A tryptophan, the only one in its chain, sits on a helix of the excisionase family DNA binding protein from Neorhizobium alkalisoli. Leucines and a methionine join it in a hydrophobic patch, while arginines and a glutamate give the same site a charged rim. This surface is the target of a nanobody. All structures and binding outcomes described here are predictions, with no affinity measurement behind them.

The target sequence is: MTLLSDEIIDGDLLMGAPAIAKFLGVTQRQVYRLTYEKIVPHFKLGGTVAARRSSLSAWMKQAEARAAA

The starting nanobody is: QVQLQESGGGLVQAGGSLTLSCAVSGLVEDLFYYGWFRQAPGKEREFVAAIVAIRGSTYYTDSVKGRFTISRDNAKNTVFLQMNSLKPEDTAVYYCAASDRLDYDRLRSVSGYNYWGQGTQVTVSS

Here is the predicted structure of the unmutated complex.
């Protein structure tokens, strides 16, 4: 298991706002807003915000399909 | 709290190109998407293009697909509309808009945006 200080993922997990921000292409402030408002799929690990790449990707795909309609 | 200022409008011949810029200032990290709308005389303001902060996804009205490109420079808080292959039908006042709410269902509609610039005129002569 590789320890993650900013974002090194062997699998599906993004640990912390910096990693999620990099994946989504937004700022850390925007990540905190998206998670606080429960707009994107996420969870907490000991007080650190976390998300799965697969969950965020699925959510984005559905949101983008609605916007294209 | 958020101010938008368009620039780059003008007179251009059909087939020509023009780049519109929108300088965004204030609480810019509250914004989740940006759009360009246009309004021709006697018509309603219509959606042209949008860019979403999440992954930079872009959306276009059908009549501009392949000719117009929306983009964003995050470092300079500027949104651009590159307009190529311009037609007389593209003549309008172009407005930059932004939203501090992430509402994909209203992304193509005026009601999805709560901050607006004052507009810049684009005139395409034949």
């Amino acid at each position: 298991m590789t320890l993650l200080s900013d974002e090194i993922i062997d699998g599906d997990l993004l640990m912390g706002a910096p990693a999620i921000a990099k994946f989504l292409g937004v700022t850390q402030r925007q990540v905190y807003r998206l998670t606080y408002e429960k707009i994107v799929p996420h969870f907490k690990l000991g007080g650190t915000v976390a998300a799965r790449r697969s969950s965020l990707s699925a959510w984005m795909k559905q949101a983008e399909a609605r916007a294209a309609a | 709290q958020v101010q938008l200022q368009e620039s780059g409008g003008g007179l251009v011949q059909a087939g020509g190109s023009l780049t519109l810029s929108c300088a965004v200032s204030g609480l810019v990290e509250d914004l989740f998407y940006y759009g360009w709308f246009r309004q021709a005389p006697g018509k309603e303001r219509e959606f042209v293009a949008a860019i979403v902060a999440i992954r930079g996804s872009t959306y276009y009205t059908d009549s501009v697909k392949g000719r117009f490109t929306i983009s964003r420079d995050n470092a300079k808080n500027t949104v651009f509309l590159q307009m190529n292959s311009l037609k007389p039908e593209d003549t309008a006042v172009y407005y930059c808009a932004a939203s501090d709410r992430l509402d994909y269902d209203r992304l193509r509609s005026v009601s999805g945006y709560n901050y607006w610039g004052q507009g810049t005129q684009v005139t395409v002569s034949s």

Residues are numbered sequentially along each chain, not by an antibody scheme. At the outset, the nanobody's CDR1 loop meets the target helix bearing Arg29, Gln30 and Arg33, CDR2 lies against target Leu24, Trp59 and Met60, and CDR3 reaches from target Trp59 toward the C terminus. Each mutant is made from the parent sequence, meaning the best design up to that point, and is compared with it.

Changing arginine 55 and leucine 107 to alanine makes computed binding go down. In the parent sequence, Arg55 of CDR2 hydrogen bonds to the backbone of target Phe23 and Leu24 and rests against Leu24 and Met60, whereas Leu107 of CDR3 has no lasting contact. The mutant cannot be placed reliably. Loss of the long arginine side chain is the likelier cause, though the changes are not separated.

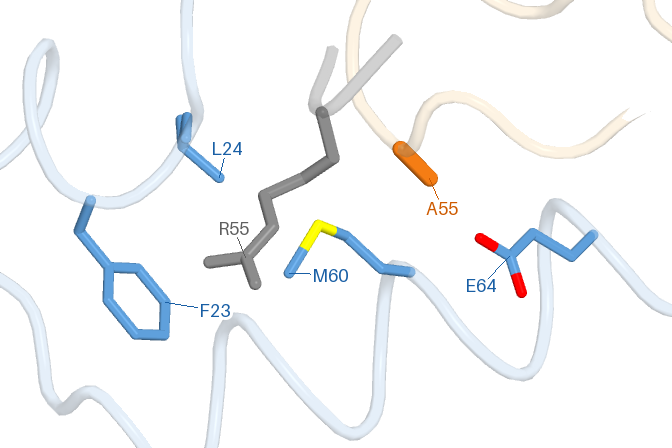
Arginine 55 to alanine beside target Phe23, Leu24 and Met60, with the old side chain gray, the new one orange and target residues blue. These views use one predicted model apiece and draw its polar contacts as dashes; the text counts only contacts that most of the models share.

With alanine 53 changed to glutamate, the nanobody is expected to be a stronger binder, and this mutant becomes the parent sequence. Ala53 in CDR2 grazes target Leu24, Gly25, Val26 and Gln30; Glu53 grazes only Gly25. Elsewhere, binder Arg108 gains a hydrogen bond to the backbone of target Ala68, while binder Phe32 and Ile54 lose their packing against target Arg33 and Trp59, respectively. These mixed shifts do not explain the gain.

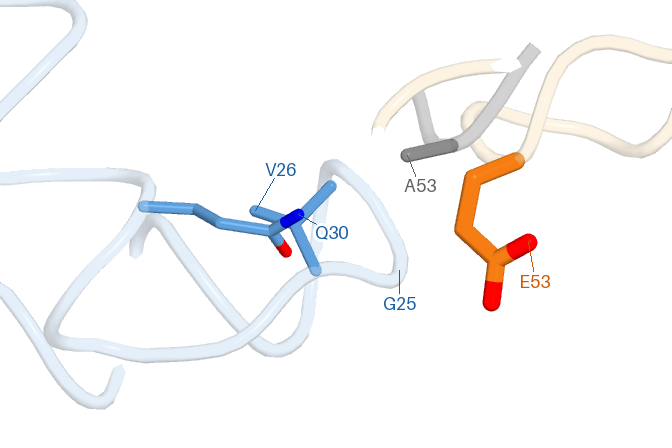
Alanine 53 to glutamate, near target Gly25, Val26 and Gln30.

The modelled interaction gets weaker when valine 28 goes to threonine and glutamate 53 returns to alanine. Neither residue at CDR1 position 28 keeps contact with the target. Ala53 recovers its light contacts, and binder Ile54 again meets target Trp59. Undoing the previous gain plausibly accounts for the decline, and Glu53 stays.

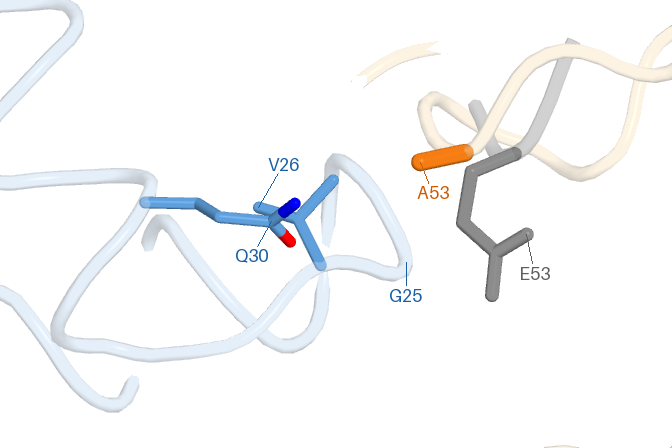
Glutamate 53 to alanine, near target Gly25, Val26 and Gln30.

Serine 57 to arginine leaves computed binding about level. The CDR2 serine hydrogen bonds to target Glu64, whereas arginine lies along that glutamate and forms a salt bridge. Binder Glu53 and Ile54 also gain packing against target Val26 and Trp59. The cost of desolvating and ordering a flexible, charged side chain may offset these contacts, and the change is not kept.

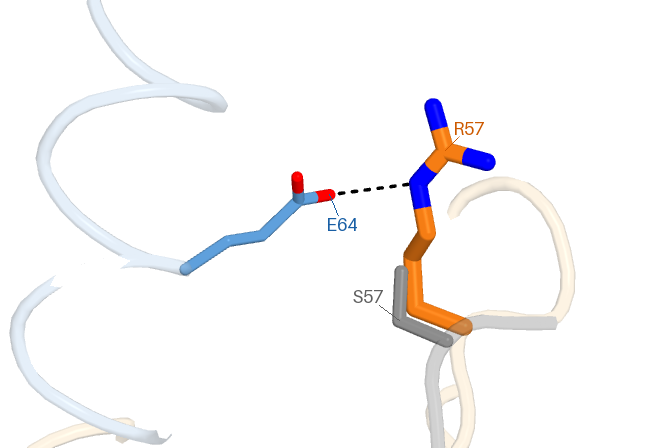
Serine 57 to arginine, facing target Glu64.

A mutant combining phenylalanine 32 to isoleucine with glutamate 53 to phenylalanine is expected to be a far weaker binder. The Phe32 ring in CDR1 normally lies against target Gln30 and Leu34, and Glu53 just brushes target Gly25. No dependable pose emerges for the mutant. Branched isoleucine may cover the helix poorly, or a ring at position 53 may crowd the target loop.

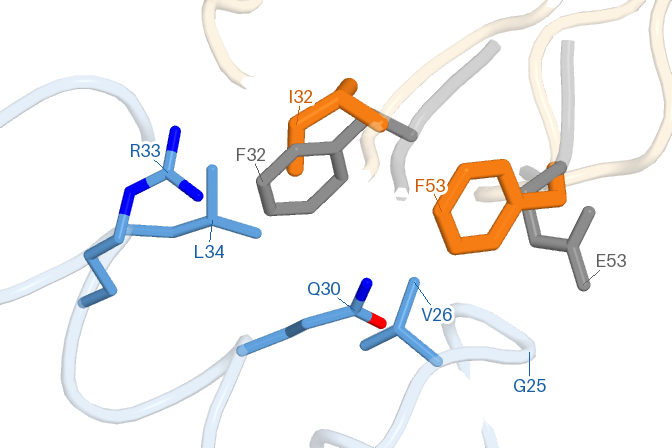
Phenylalanine 32 to isoleucine and glutamate 53 to phenylalanine, with target Gly25, Gln30 and Leu34.

Computed binding also falls steeply with tyrosine 59 to aspartate and leucine 102 to valine. Binder Tyr59 in CDR2 covers target Ala67 and Ala68, and Leu102 in CDR3 touches target Leu34 and Trp59. The mutant's placement is uncertain, but both replacements are shorter and one is charged, so lost nonpolar contact is a reasonable inference.

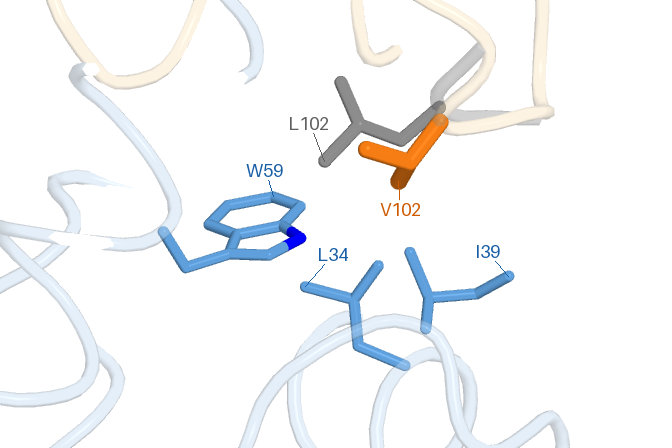
Leucine 102 to valine, overlaid on the parent sequence's pose beside target Leu34, Ile39 and Trp59.

Leucine 31 to tyrosine, together with phenylalanine 32 to serine, makes the modelled interaction much weaker. Binder Leu31 hydrogen bonds to target Gln30 through its backbone, which tyrosine could in principle preserve. Small, polar serine cannot replace a ring against target Gln30 and Leu34. That suggests position 32 matters more, although the mutant gives no trustworthy structure to check.

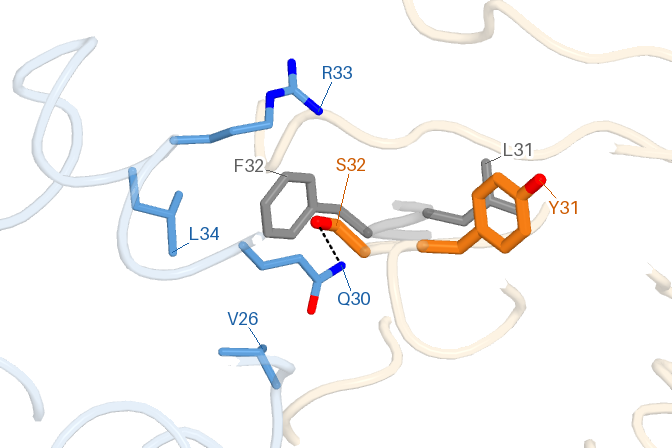
Leucine 31 to tyrosine and phenylalanine 32 to serine, with target Gln30, Arg33 and Leu34.

When isoleucine 54 goes to tyrosine and aspartate 100 to glycine, computed binding drops sharply. Ile54 in CDR2 fits against target Val26 and Met60, and the backbone of Asp100 in CDR3 hydrogen bonds to target Arg33. Tyrosine may be too large for the hydrophobic patch, and glycine may loosen CDR3; with the mutant's pose unresolved, both remain possible.

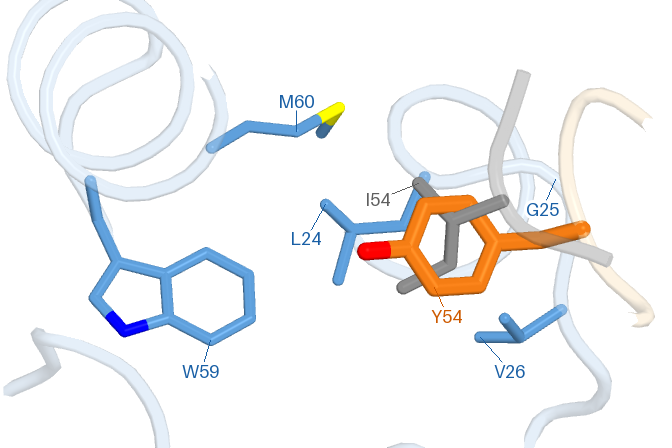
Isoleucine 54 to tyrosine, among target Leu24, Val26, Trp59 and Met60.

Pairing phenylalanine 32 to asparagine with serine 57 to arginine is expected to give a much weaker binder. The new contacts cannot be assigned with confidence. Because Arg57 alone is neutral in this parent sequence, the result points to Asn32, whose small amide presumably cannot reproduce the aromatic packing against target Gln30 and Leu34.

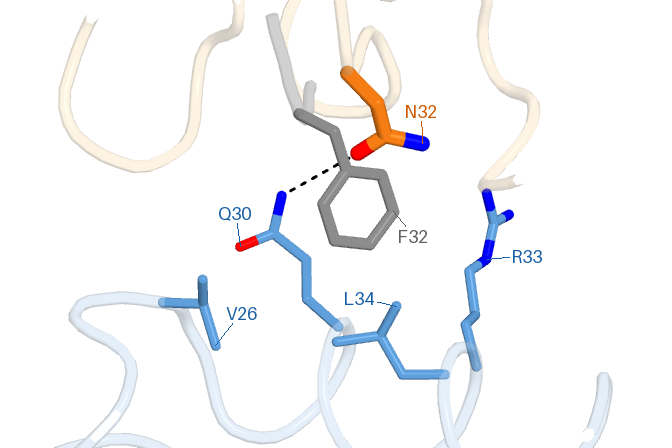
Phenylalanine 32 to asparagine, beside target Gln30, Arg33 and Leu34.

Pairing serine 57 to arginine with tyrosine 59 to histidine makes computed binding go up, and both changes enter the parent sequence. Arg57 forms its salt bridge with target Glu64, while His59 trades tyrosine's contact with target Ala67 and Ala68 for a hydrogen bond to the same glutamate. Binder Ile54, Arg55 and Leu107 gain packing against target Trp59, Phe23 and Ala67, respectively, though binder Arg108 loses its bond to Ala68. Since Arg57 alone is neutral, histidine appears to make the difference, perhaps by helping arginine hold the carboxylate.

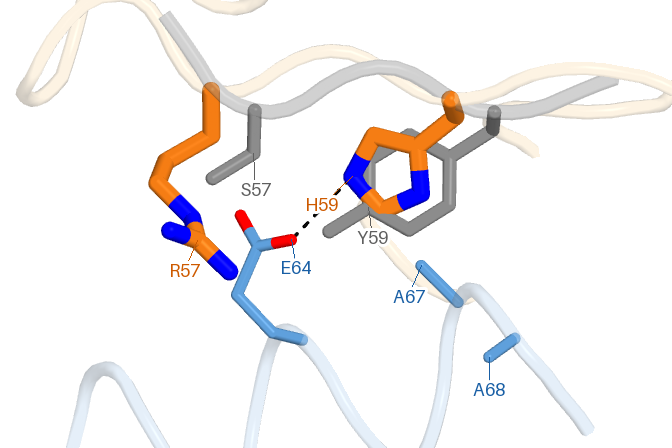
Serine 57 to arginine and tyrosine 59 to histidine, with target Glu64, Ala67 and Ala68.

Glutamate 53 to methionine leaves the modelled interaction essentially unchanged. In the current parent sequence Glu53 leans on target Val26; Met53 only skims Leu24, Gly25 and Val26, and binder Ile54 loses contact with target Trp59. A negative charge therefore seems unnecessary here, but glutamate is retained.

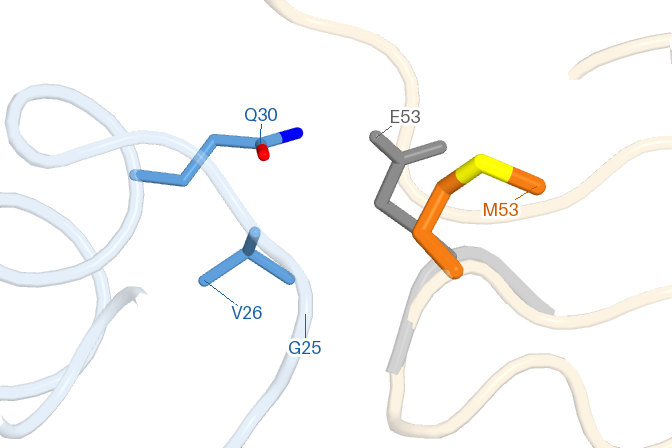
Glutamate 53 to methionine, near target Gly25, Val26 and Gln30.

With glutamate 29 to aspartate and tyrosine 104 to phenylalanine, computed binding goes far down. Both positions keep their contacts: the backbone of CDR1 residue 29 bonds to target Gln30, and the CDR3 ring covers target Trp59, Ala63 and Ala67. Binder His59, however, now touches target Glu64 without hydrogen bonding to it. This indirect loss may contribute, but it cannot be assigned to either change.

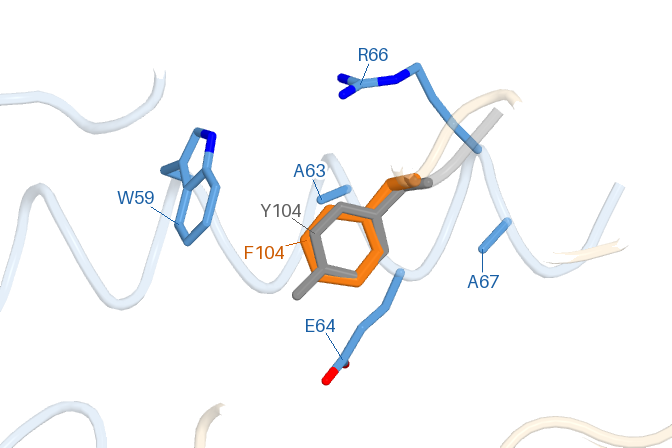
Tyrosine 104 to phenylalanine, against target Trp59, Ala63 and Ala67.

Arginine 108 to glycine, on its own, is expected to produce a far weaker binder. The CDR3 arginine hydrogen bonds to the backbone of target Ala67, near the helix end, where free carbonyls suit a positively charged donor. Glycine makes no persistent contact, and the bond from binder His59 to target Glu64 disappears too. Arg108 may thus steady this whole edge of the interface.

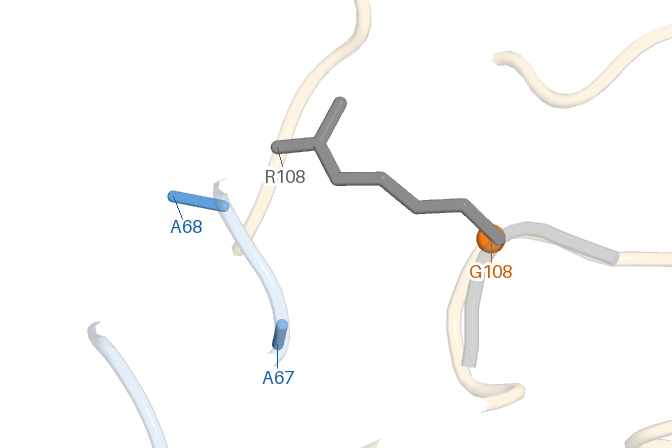
Arginine 108 to glycine, beside target Ala67 and Ala68.

The modelled interaction weakens greatly on changing glutamate 29 to glycine and valine 52 to glutamate. Binder Glu29 bonds through its backbone to target Gln30, and Val52 of CDR2 lies just within reach of target Glu64. The mutant has no well-defined pose. Glycine could make CDR1 too mobile, while Glu52 could repel the target glutamate.

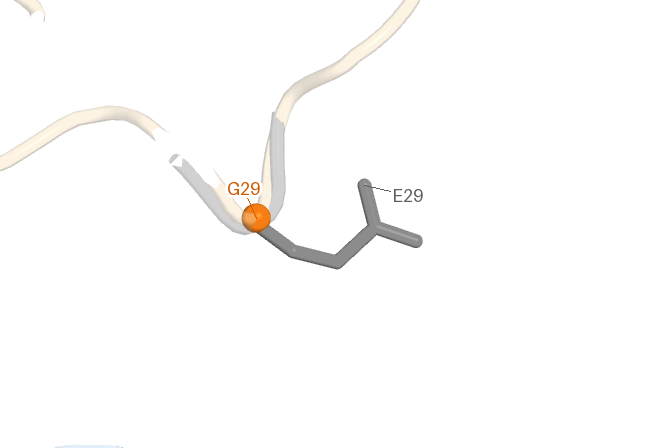
Glutamate 29 to glycine, overlaid on the parent sequence's pose, with no target residue near enough to draw.

Glutamate 29 to lysine with aspartate 30 to tyrosine lowers computed binding by a wide margin. Beside the Glu29 bond to target Gln30, binder Asp30 forms a salt bridge with target Arg29 and a backbone hydrogen bond to Arg33. The mutant cannot be positioned securely, but removing two acids and adding a lysine probably suits this arginine-bearing helix poorly.

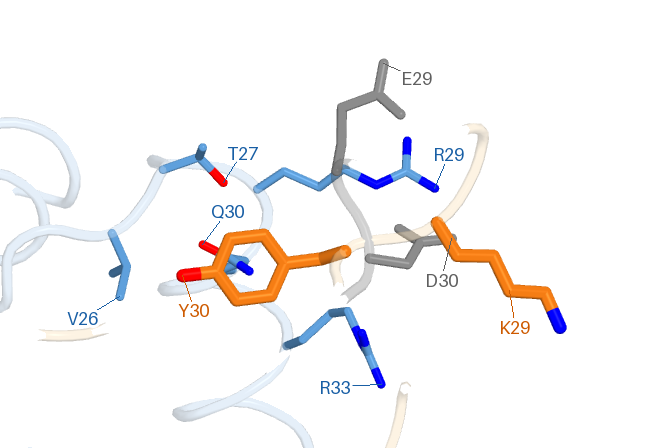
Glutamate 29 to lysine and aspartate 30 to tyrosine, overlaid on the parent sequence's pose near target Arg29, Gln30 and Arg33.

Tyrosine 33 to glutamine with glutamate 53 to alanine makes the modelled interaction stronger, and this mutant becomes the parent sequence. Neither side chain at CDR1 position 33 holds a target contact. Ala53 exchanges packing against target Val26 for glancing contacts, and binder Leu102 leaves target Trp59, so the contacts do not explain the improvement. Because alanine fares worse than glutamate earlier, Gln33 may be helping indirectly, though it is not tested alone.

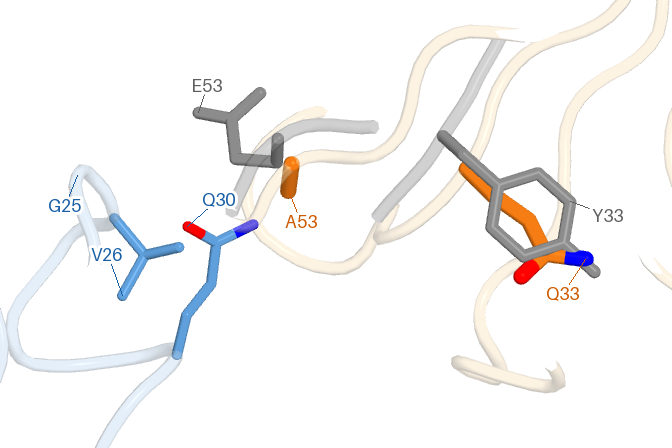
Tyrosine 33 to glutamine and glutamate 53 to alanine, with target Gly25, Val26 and Gln30.

Computed binding goes down heavily with alanine 53 to asparagine and tyrosine 104 to phenylalanine. Asn53 keeps alanine's faint contacts, while Phe104 adds target Met60 and Glu64 to those of tyrosine. Binder Arg57 and Leu102 also gain packing, yet His59 again loses its hydrogen bond to target Glu64. Both Phe104 mutants share this loss, which suggests, without proving it, that the tyrosine hydroxyl supports the polar arrangement.

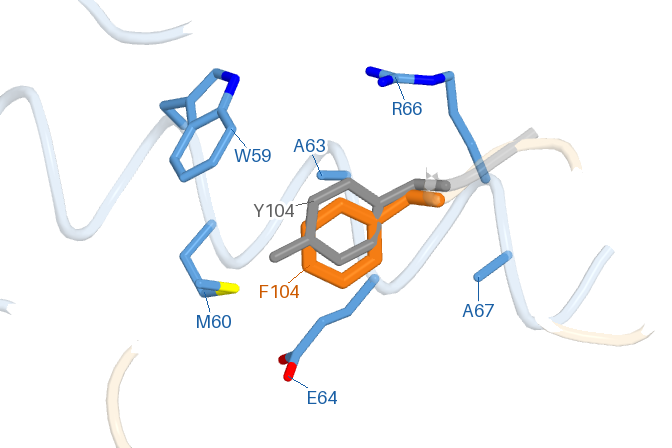
Tyrosine 104 to phenylalanine, with target Trp59, Met60, Glu64 and Ala67.

A mutant carrying alanine 53 to leucine and arginine 108 to isoleucine is expected to be a much weaker binder. Leu53 settles against target Val26, but Ile108 only brushes target Ala67, and its side chain cannot donate a hydrogen bond. Binder His59 also loses its bond to target Glu64. The resemblance to the Gly108 mutant makes loss of arginine the likelier cause.

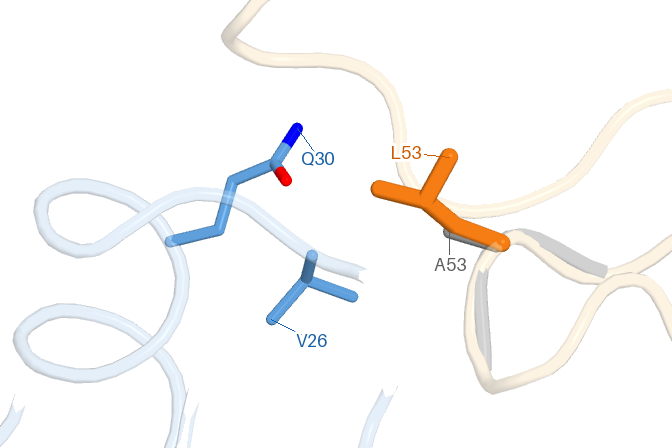
Alanine 53 to leucine, beside target Val26 and Gln30.

The best design overall carries tyrosine 33 to glutamine, serine 57 to arginine and tyrosine 59 to histidine, with position 53 back at alanine. Its interface is confidently modelled, and it is expected to be a far stronger binder than the starting nanobody.

Its sequence is: QVQLQESGGGLVQAGGSLTLSCAVSGLVEDLFQYGWFRQAPGKEREFVAAIVAIRGRTHYTDSVKGRFTISRDNAKNTVFLQMNSLKPEDTAVYYCAASDRLDYDRLRSVSGYNYWGQGTQVTVSS

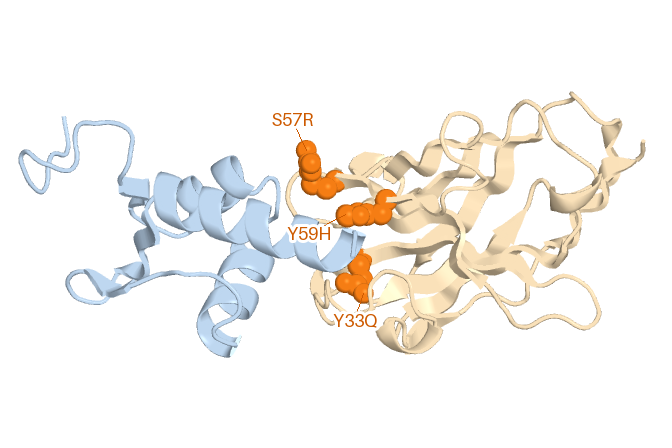
The final complex, with the target pale blue, the binder pale orange and side chains that differ from the start as orange spheres.

Against this target, the predictions favor a hydrophobic centre held between specific polar contacts. The centre calls for an aromatic ring at binder position 32 against target Gln30 and Leu34, an aliphatic Ile54 and a long Arg55 near target Leu24 and Met60, and Tyr104 over target Trp59. At the rim, acidic Asp30 and Asp105 pair with target Arg29 and Arg66, Arg57 and His59 share target Glu64, and Arg108 bonds to the backbone of target Ala67. Binder position 53 accepts alanine, glutamate or methionine depending on context, and Gln33 is favored alongside Ala53 for reasons that remain unclear.

The predictions most directly disfavor replacing binder Phe32 or Arg108. Paired changes also argue against stripping the acids from CDR1, adding bulk at position 54, placing an acid near target Glu64 or removing the Tyr104 hydroxyl. Extra packing appears to be a poor exchange for the hydrogen bond between binder His59 and target Glu64, since computed binding falls sharply in every mutant seen to lose it.